# A minibinder against a bacterial pyridoxamine 5'-phosphate oxidase N-terminal domain-containing protein

The starting design was a helical minibinder of 84 residues, lying with its first two helices against the target, a bacterial pyridoxamine 5'-phosphate oxidase N-terminal domain-containing protein. All structures and effects described here were computed, and none has experimental confirmation.

Target sequence: MTKMSQEVKRAIAEIKPGLIATASRTGKPNVSAKGSLRVLDDEHLLFVDVRSPGTLNNLQENPQVAILCLDPATRSGCRVSGISEILEAGPLFDQLSQEYAARNMAVKHVVKVAVEDSYTFKV

Starting design: SELSPEESRARVEAKIKNFLKYIVEYAAPRMTKDDIAEAAEEFVALNPDFSELEKEIVRELFAKEVSKKSPYSEEELLKALRAN

Predicted complex (target, then binder):
Amino acid sequence: MTKMSQEVKRAIAEIKPGLIATASRTGKPNVSAKGSLRVLDDEHLLFVDVRSPGTLNNLQENPQVAILCLDPATRSGCRVSGISEILEAGPLFDQLSQEYAARNMAVKHVVKVAVEDSYTFKV
Amino acid sequence: SELSPEESRARVEAKIKNFLKYIVEYAAPRMTKDDIAEAAEEFVALNPDFSELEKEIVRELFAKEVSKKSPYSEEELLKALRAN
């Protein structure tokens, strides 16, 4: 795991959605867009799942994830790669479930990402 | 005071512009109907003060704009976006 820079953390907080790339065990890719993507701490991100079976099916058999946040107005953003853990219970799951239940969304999973590499970019 | 339908649409369009542009330009061909519907729900969650009219405008704009690059028609997407 590596610590994200302040610039990476700021990009994740400000640029919505994050694009989440995952792959099956055999490498078949899926991309989803997560407005819920956020920084948990210096070494972890999270996002929620309500009904993204393409992403969740992949993560259940291949925990590798790549994340892109790109602001099209500034042509800048960040990339993150990491290893996911799927949470269906516990304090973090309960916290996010409560947050989203107040917004009429029934969270099925919380995906926690341990960051392996991250950097900012500008095109 | 309450916004007119036209004012509500303009407000949603201003807030959604970059979010939708990003999805349409970089992700839409690879997103399932469920991915698209969830992205719209997560956008609504970022805007907890949206009215029921504004939530419906989000669904309509998603269906219209995402269908331009998606394998799904506007009608198919709107149906998925309105499903619970």

On binder helix 1, F19, Y22, I23, Y26 and A27 covered a largely nonpolar patch that included target P17, L19, A33 and L70. Helix 2 met a more polar surface, with binder E38 at target K34 and the V50 to S52 loop, and binder E42 at target G35 and S36. Each trial mutated the incumbent, the best design so far, and was compared with it.

## The end of helix 2

Trial 1 made L46G, which was predicted to be highly detrimental to binding. Binder L46 had rested against target K16, and the variant could not be placed reliably on the target. Glycine removes the packing side chain and tends to loosen a helix, and either effect may have contributed.

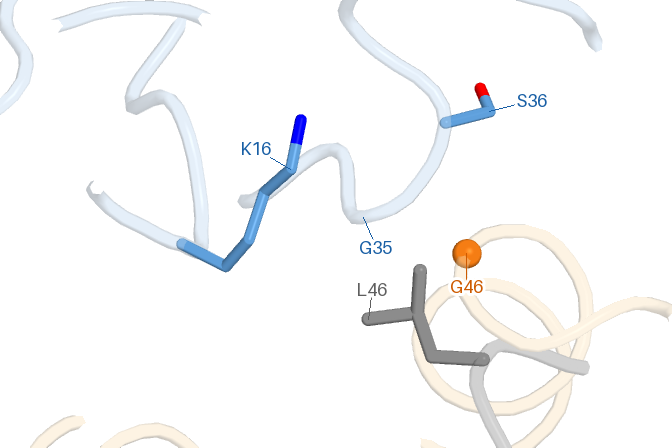
Binder mutation L46G, with the old side chain in gray, the new residue in orange and target K16, G35 and S36 in blue. Each close-up shows one of several predicted models, with close polar atoms joined by dashes; the description keeps to bonds found in a majority of the models.

In trial 2, the binder carrying L46P showed a large loss of predicted affinity relative to the incumbent. Again no dependable pose emerged. Proline lacks leucine's reach toward target K16 and, like glycine, favors helices poorly, so both results suggested a need for an intact helix bearing a substantial side chain.

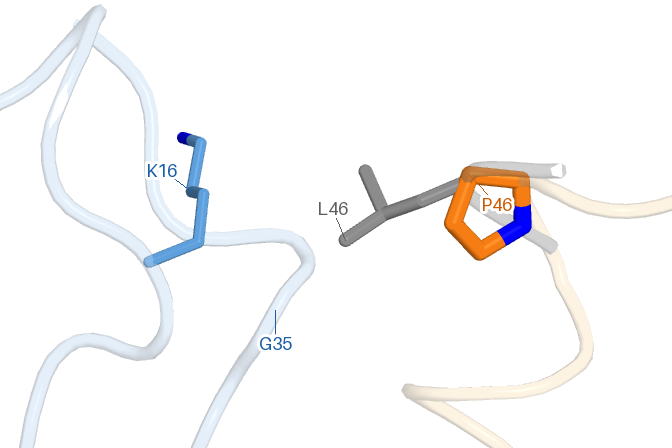
Binder L46P beside target K16 and G35.

## Helix 1 at target L19

With A27Y in place in trial 3, the binder was expected to bind far worse. Binder A27 had sat directly on the strand residue L19 of the target. The variant's placement was uncertain, but a space that suited a methyl group probably had no room for an aromatic ring.

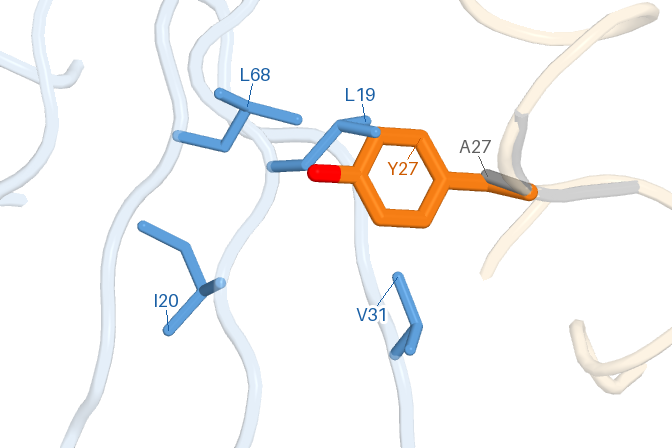
Binder A27Y, overlaid on the earlier design's pose, with target L19, I20, V31 and L68.

## Helix 2 near target R103 and M105

The modelled interface for E41I, in trial 4, was about as good as the incumbent's, and the mutation was not kept. Binder E41 had formed a salt bridge with target R51 and touched M105. Isoleucine retained only the M105 contact, which binder A45 now shared. Nonpolar packing may have offset the lost charge pair.

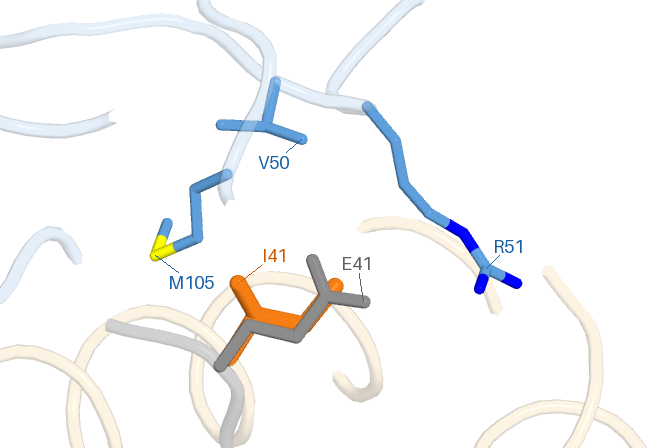
Binder E41I with target V50, R51 and M105.

For binding to the target, A45E in trial 5 was predicted to be very harmful. Binder A45 had nestled against target Y100 and R103, with its backbone hydrogen bonded to R103. Although glutamate can pair with arginine, the variant found no convincing pose, perhaps because the site was too tight for a longer, charged group.

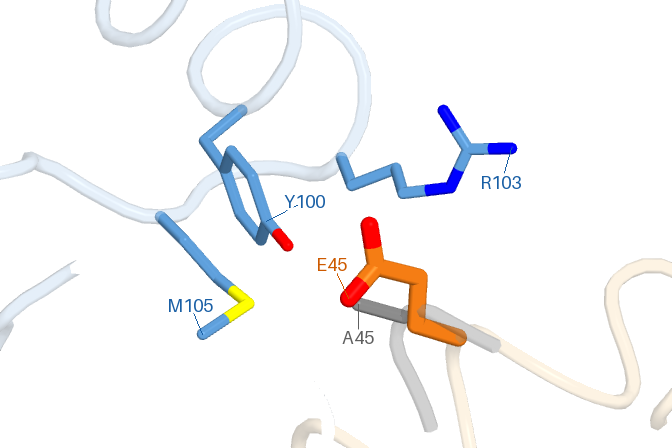
Binder A45E with target Y100, R103 and M105.

## Helix 1 at target P17 and A33

Compared with the incumbent, the I23V binder of trial 6 showed essentially no change in predicted affinity. Binder I23 had packed against target P17 and A33, which the shorter valine only grazed. The extra carbon apparently added little, though I23 stayed in the design.

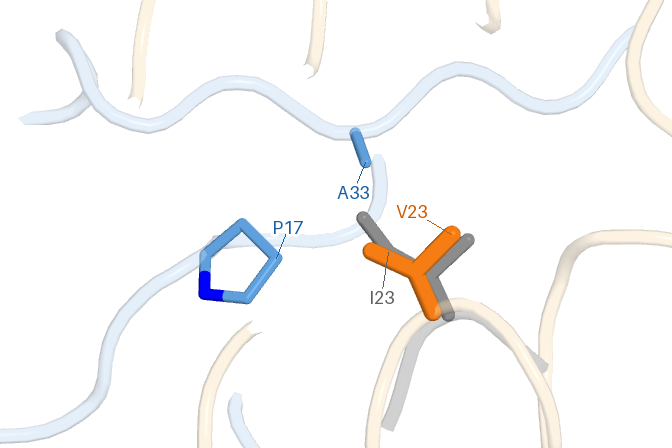
Binder I23V beside target P17 and A33.

## The middle of helix 2 around target K34

With E42R, the binder in trial 7 was expected to bind much more weakly. Binder E42 had leaned on target K34 and hydrogen bonded to the backbone of G35 and S36 and to the S36 side chain. The variant had no reliable placement. Arginine is long and a poor hydrogen bond acceptor, and its positive charge was probably unwelcome beside target K34.

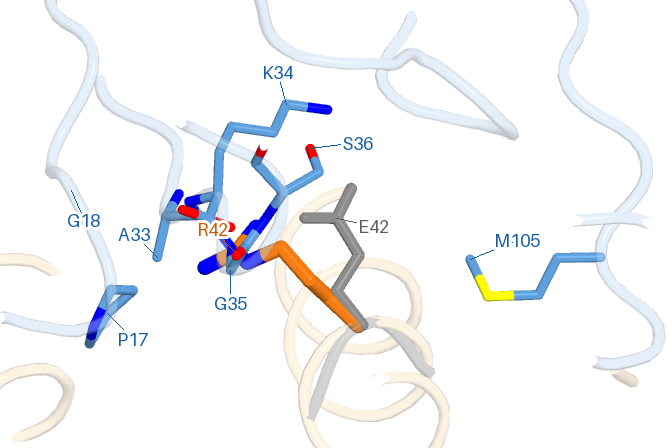
Binder E42R, overlaid on the earlier design's pose, with target P17, K34, G35, S36 and M105 among the residues drawn.

In trial 8, the computed interface for E42Y was worse than the incumbent's. The pose was too uncertain to show what replaced glutamate's bonds to target G35 and S36. Tyrosine may have been too bulky to present its polar group to that loop in the same way.

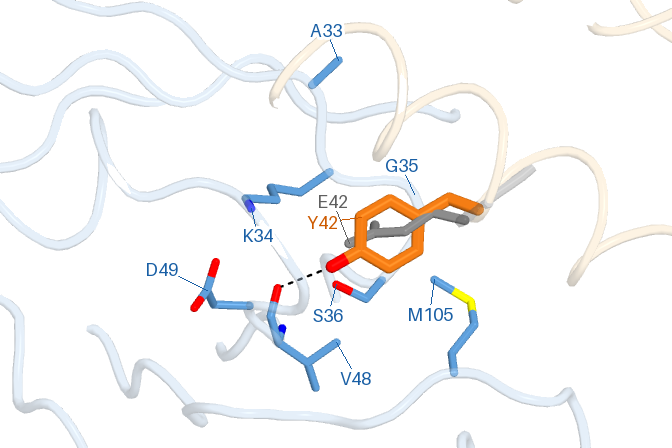
Binder E42Y with target A33 to S36, V48, D49 and M105.

Trial 9 made E38S, which was predicted to be neutral for binding and was not kept. Binder E38 had formed a salt bridge with target K34 and hydrogen bonds to S52 and the backbone of V50 and R51, but it also lay close to the negative D49. Serine kept the bond to target S52 and the packing against R51. Relief from charge repulsion may have balanced the lost interactions.

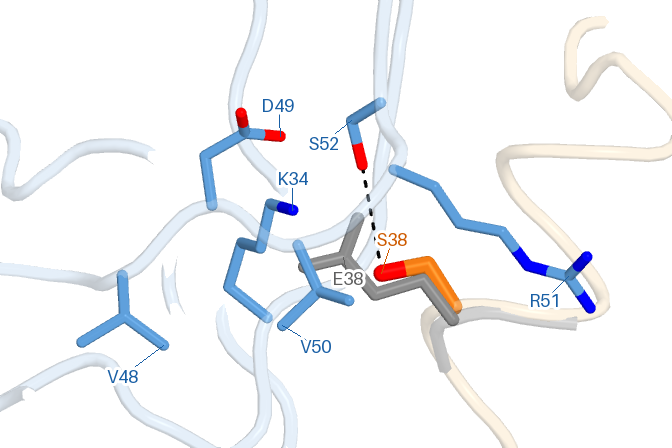
Binder E38S with target K34 and V48 to S52.

Against the incumbent, the binder carrying E38L in trial 10 showed a steep drop in predicted affinity. No trustworthy pose remained. Leucine can make neither the salt bridge to target K34 nor the S52 hydrogen bond that glutamate and serine shared, so it probably left polar groups without partners.

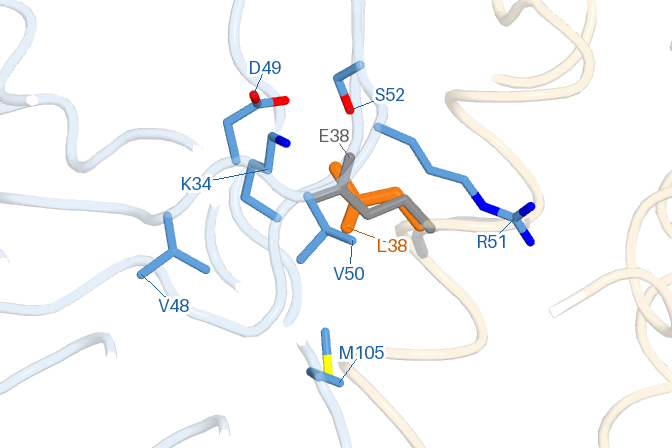
Binder E38L, overlaid on the earlier design's pose, with target K34, V48 to S52 and M105.

With E38Y in trial 11, the binder was likewise expected to bind far worse, and its position on the target was unresolved. Tyrosine has a hydroxyl, as serine does, but carries it beyond a large ring. The site beside target S52 seemed to accept polar groups only on small or flexible side chains.

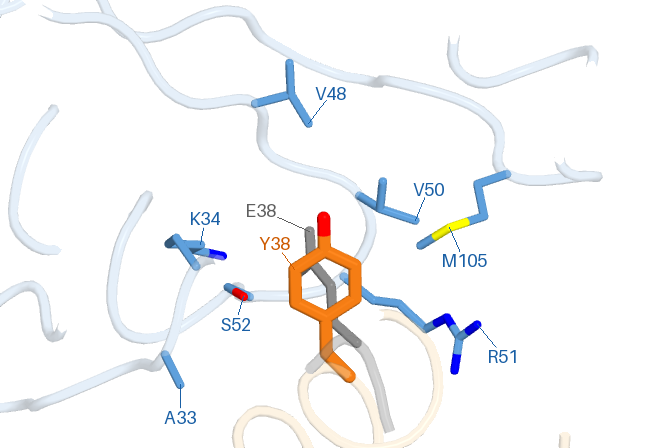
Binder E38Y with target A33, K34, V48, V50 to S52 and M105.

## Helix 3 and the start of helix 2

The modelled interface for E52P in trial 12 was roughly equal to the incumbent's. Neither residue at this position on binder helix 3 made a lasting target contact, which may explain why even proline was tolerated. The mutation was not carried forward.

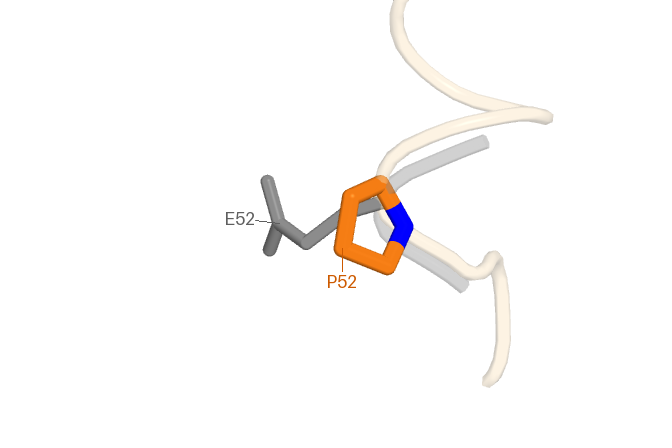
Binder E52P, with no target residue near enough to be drawn.

For target binding, D34W in trial 13 was computed to be neutral. Binder D34 had touched target P53, whereas tryptophan lay against target R51, and binder D35 gained a hydrogen bond to target S52. The position evidently had room for bulk without rewarding it, and the starting design remained the incumbent.

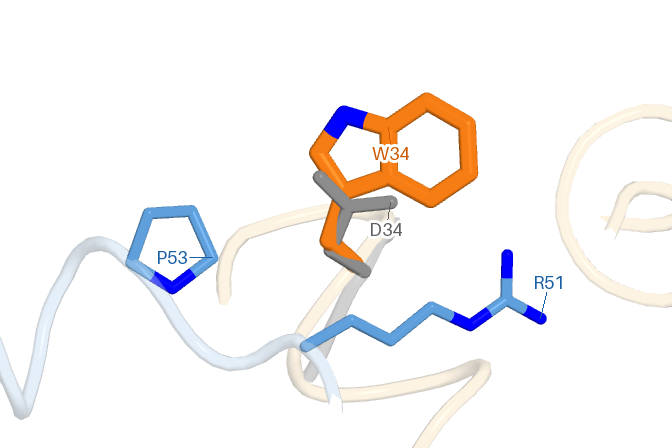
Binder D34W beside target R51 and P53.

## Around target S36, R51 and M105

In trial 14, the binder carrying E42H showed a gain in predicted affinity and became the incumbent. Histidine preserved glutamate's contact with target K34 and its hydrogen bonds to G35 and S36, while adding packing against G35, S36, V48 and M105. Elsewhere, binder D35 gained a bond to target S52, and binder E41 lost touch with target M105. A compact polar ring probably filled the site better while still satisfying the loop.

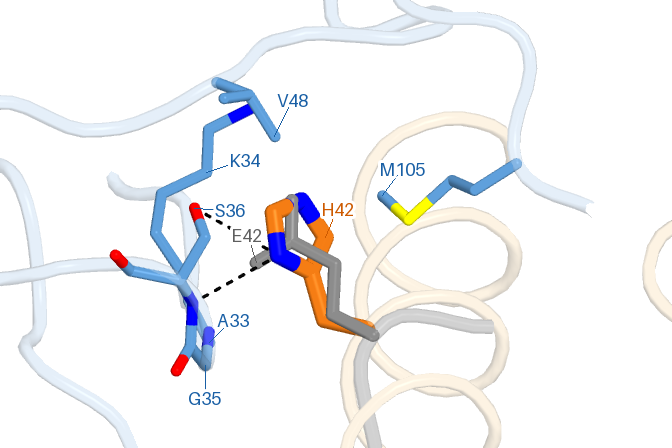
Binder E42H with target A33 to S36, V48 and M105.

With E41L added in trial 15, the binder was expected to bind better, making E41L/E42H the incumbent. Leucine traded the salt bridge with target R51 for packing against M105. Binder E38 also gained contact with target D49, while the backbone of binder A80 lost its bond to target R51. Leucine plausibly suited the nonpolar methionine. Isoleucine had made a similar trade without benefit, but beside binder E42, so either side chain shape or the neighbor could explain the difference.

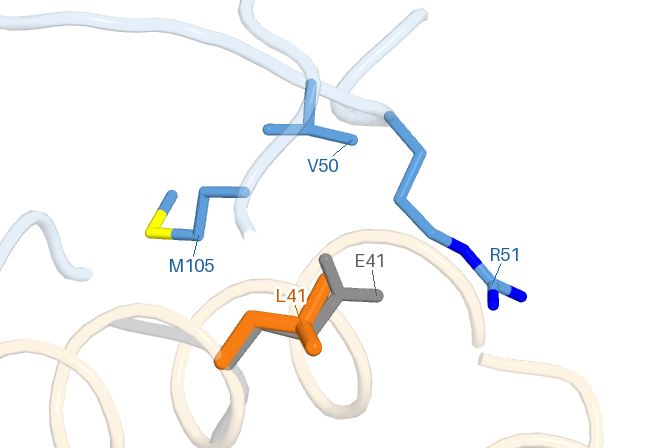
Binder E41L with target V50, R51 and M105.

The computed interface for A80L in trial 16 was poorer than the incumbent's. At this position on binder helix 4, alanine and leucine both only brushed target R51. Binder Y22 lost its packing against target L68, but the local contacts did not explain the result.

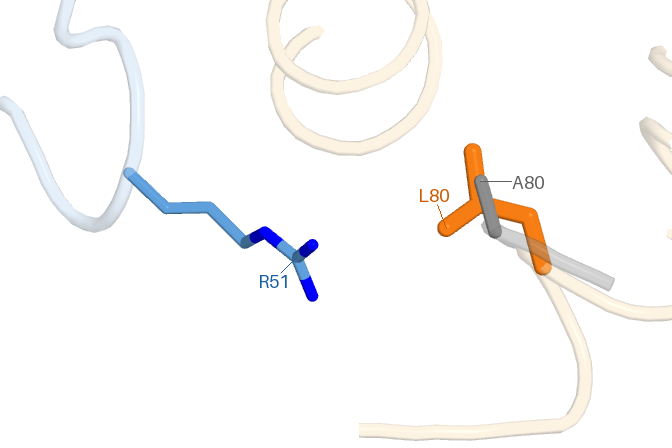
Binder A80L beside target R51.

Trial 17 made H42Y, which was predicted to be strongly detrimental to binding. Tyrosine kept histidine's packing partners and the bond to the target S36 side chain, and it reached Y100. However, it bonded to the backbone of target V48 in place of G35 and S36. Other contacts shifted too: binder A45 lost target Y100, for example, while binder A80 regained its bond to target R51. As in trial 8, tyrosine seemed a poor match for the loop, and H42 was retained.

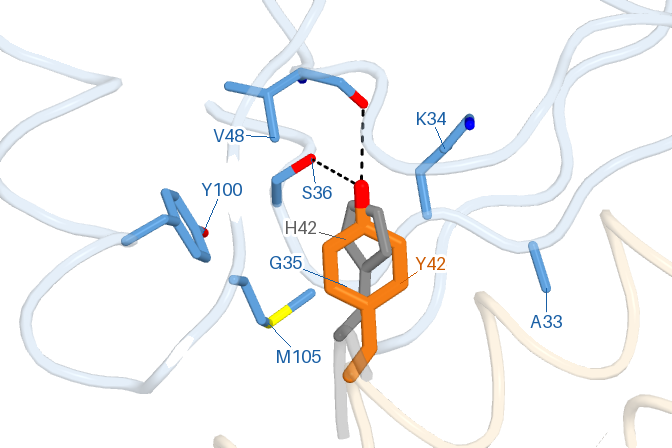
Binder H42Y with target A33 to S36, V48, Y100 and M105.

## Helix 1 between target P17 and P72

Relative to the incumbent, the Y22I binder of trial 18 showed a large gain in predicted affinity, and the mutation was carried forward. Binder Y22 had contacted target P17, L19 and L68 to L70, with hydrogen bonds to the backbone of L68 and L70. Isoleucine gave up those bonds and settled against target P17, L19 and P72. Binder N18 lost contact with target P72, as did binder E38 with target D49. A shorter aliphatic side chain may have fitted the proline and leucine surface without the cost of burying a hydroxyl, although the contacts alone did not account for so large a gain.

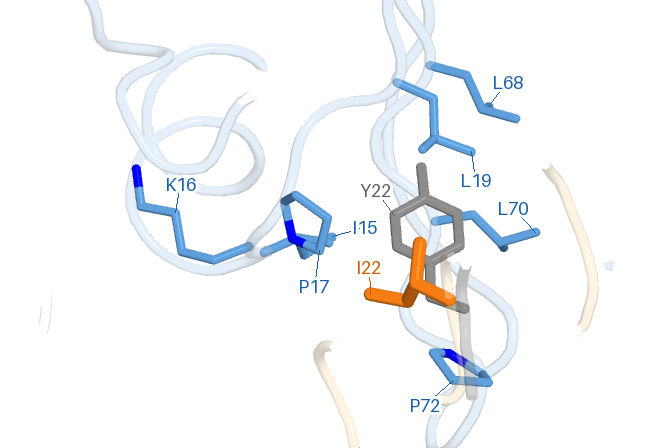
Binder Y22I with target I15, K16, P17, L19, L68, L70 and P72.

## Helix 2 at target P53

With D34E in trial 19, the binder was expected to bind about the same, and the mutation was not kept. In the incumbent, binder D34 touched target P53 and formed a salt bridge with R51. Glutamate kept only the P53 contact, suggesting that the bridge mattered little.

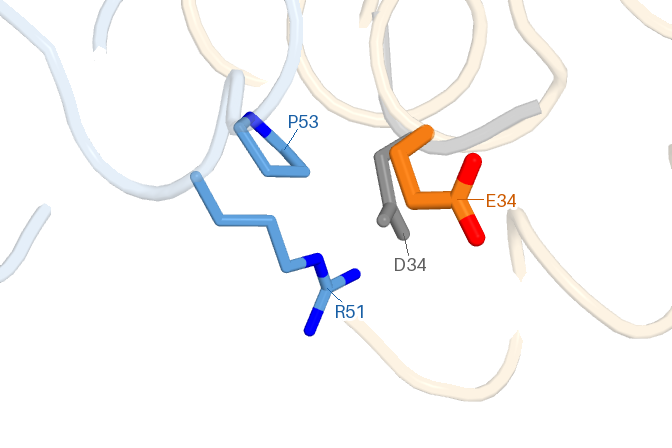
Binder D34E beside target R51 and P53.

## The whole interface

The best design was Y22I/E41L/E42H. Its predicted binding was far better than that of the starting design, and its interface was modelled with confidence.

Final design: SELSPEESRARVEAKIKNFLKIIVEYAAPRMTKDDIAEAALHFVALNPDFSELEKEIVRELFAKEVSKKSPYSEEELLKALRAN

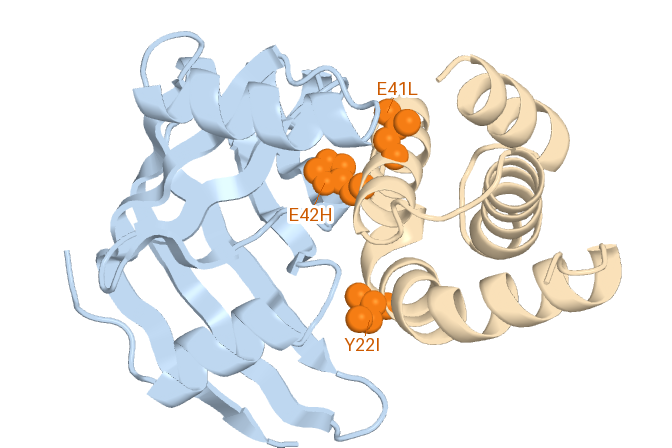
The final complex, with the target in pale blue, the binder in pale orange and the side chains changed by Y22I/E41L/E42H as orange spheres.

On helix 1, the predictions favored a closely fitted nonpolar face over target P17, L19 and P72. Isoleucine was preferred to tyrosine at binder position 22, with F19 and Y26 packing alongside, isoleucine or valine at 23, and a small alanine at 27.

On helix 2, they favored histidine at binder position 42, which combined packing with hydrogen bonds to target G35 and S36. Leucine was preferred at binder 41 and lay against target V50 in the final model. Binder 38 suited glutamate or serine, both able to bond to target S52, while binder A45 and L46 held the end of the helix against the target. Binder positions 34 and 52 were indifferent to the mutations tried.

The predictions argued against tyrosine at binder positions 27, 38 and 42, leucine at 38 and 80, arginine at 42, glutamate at 45, and glycine or proline at 46.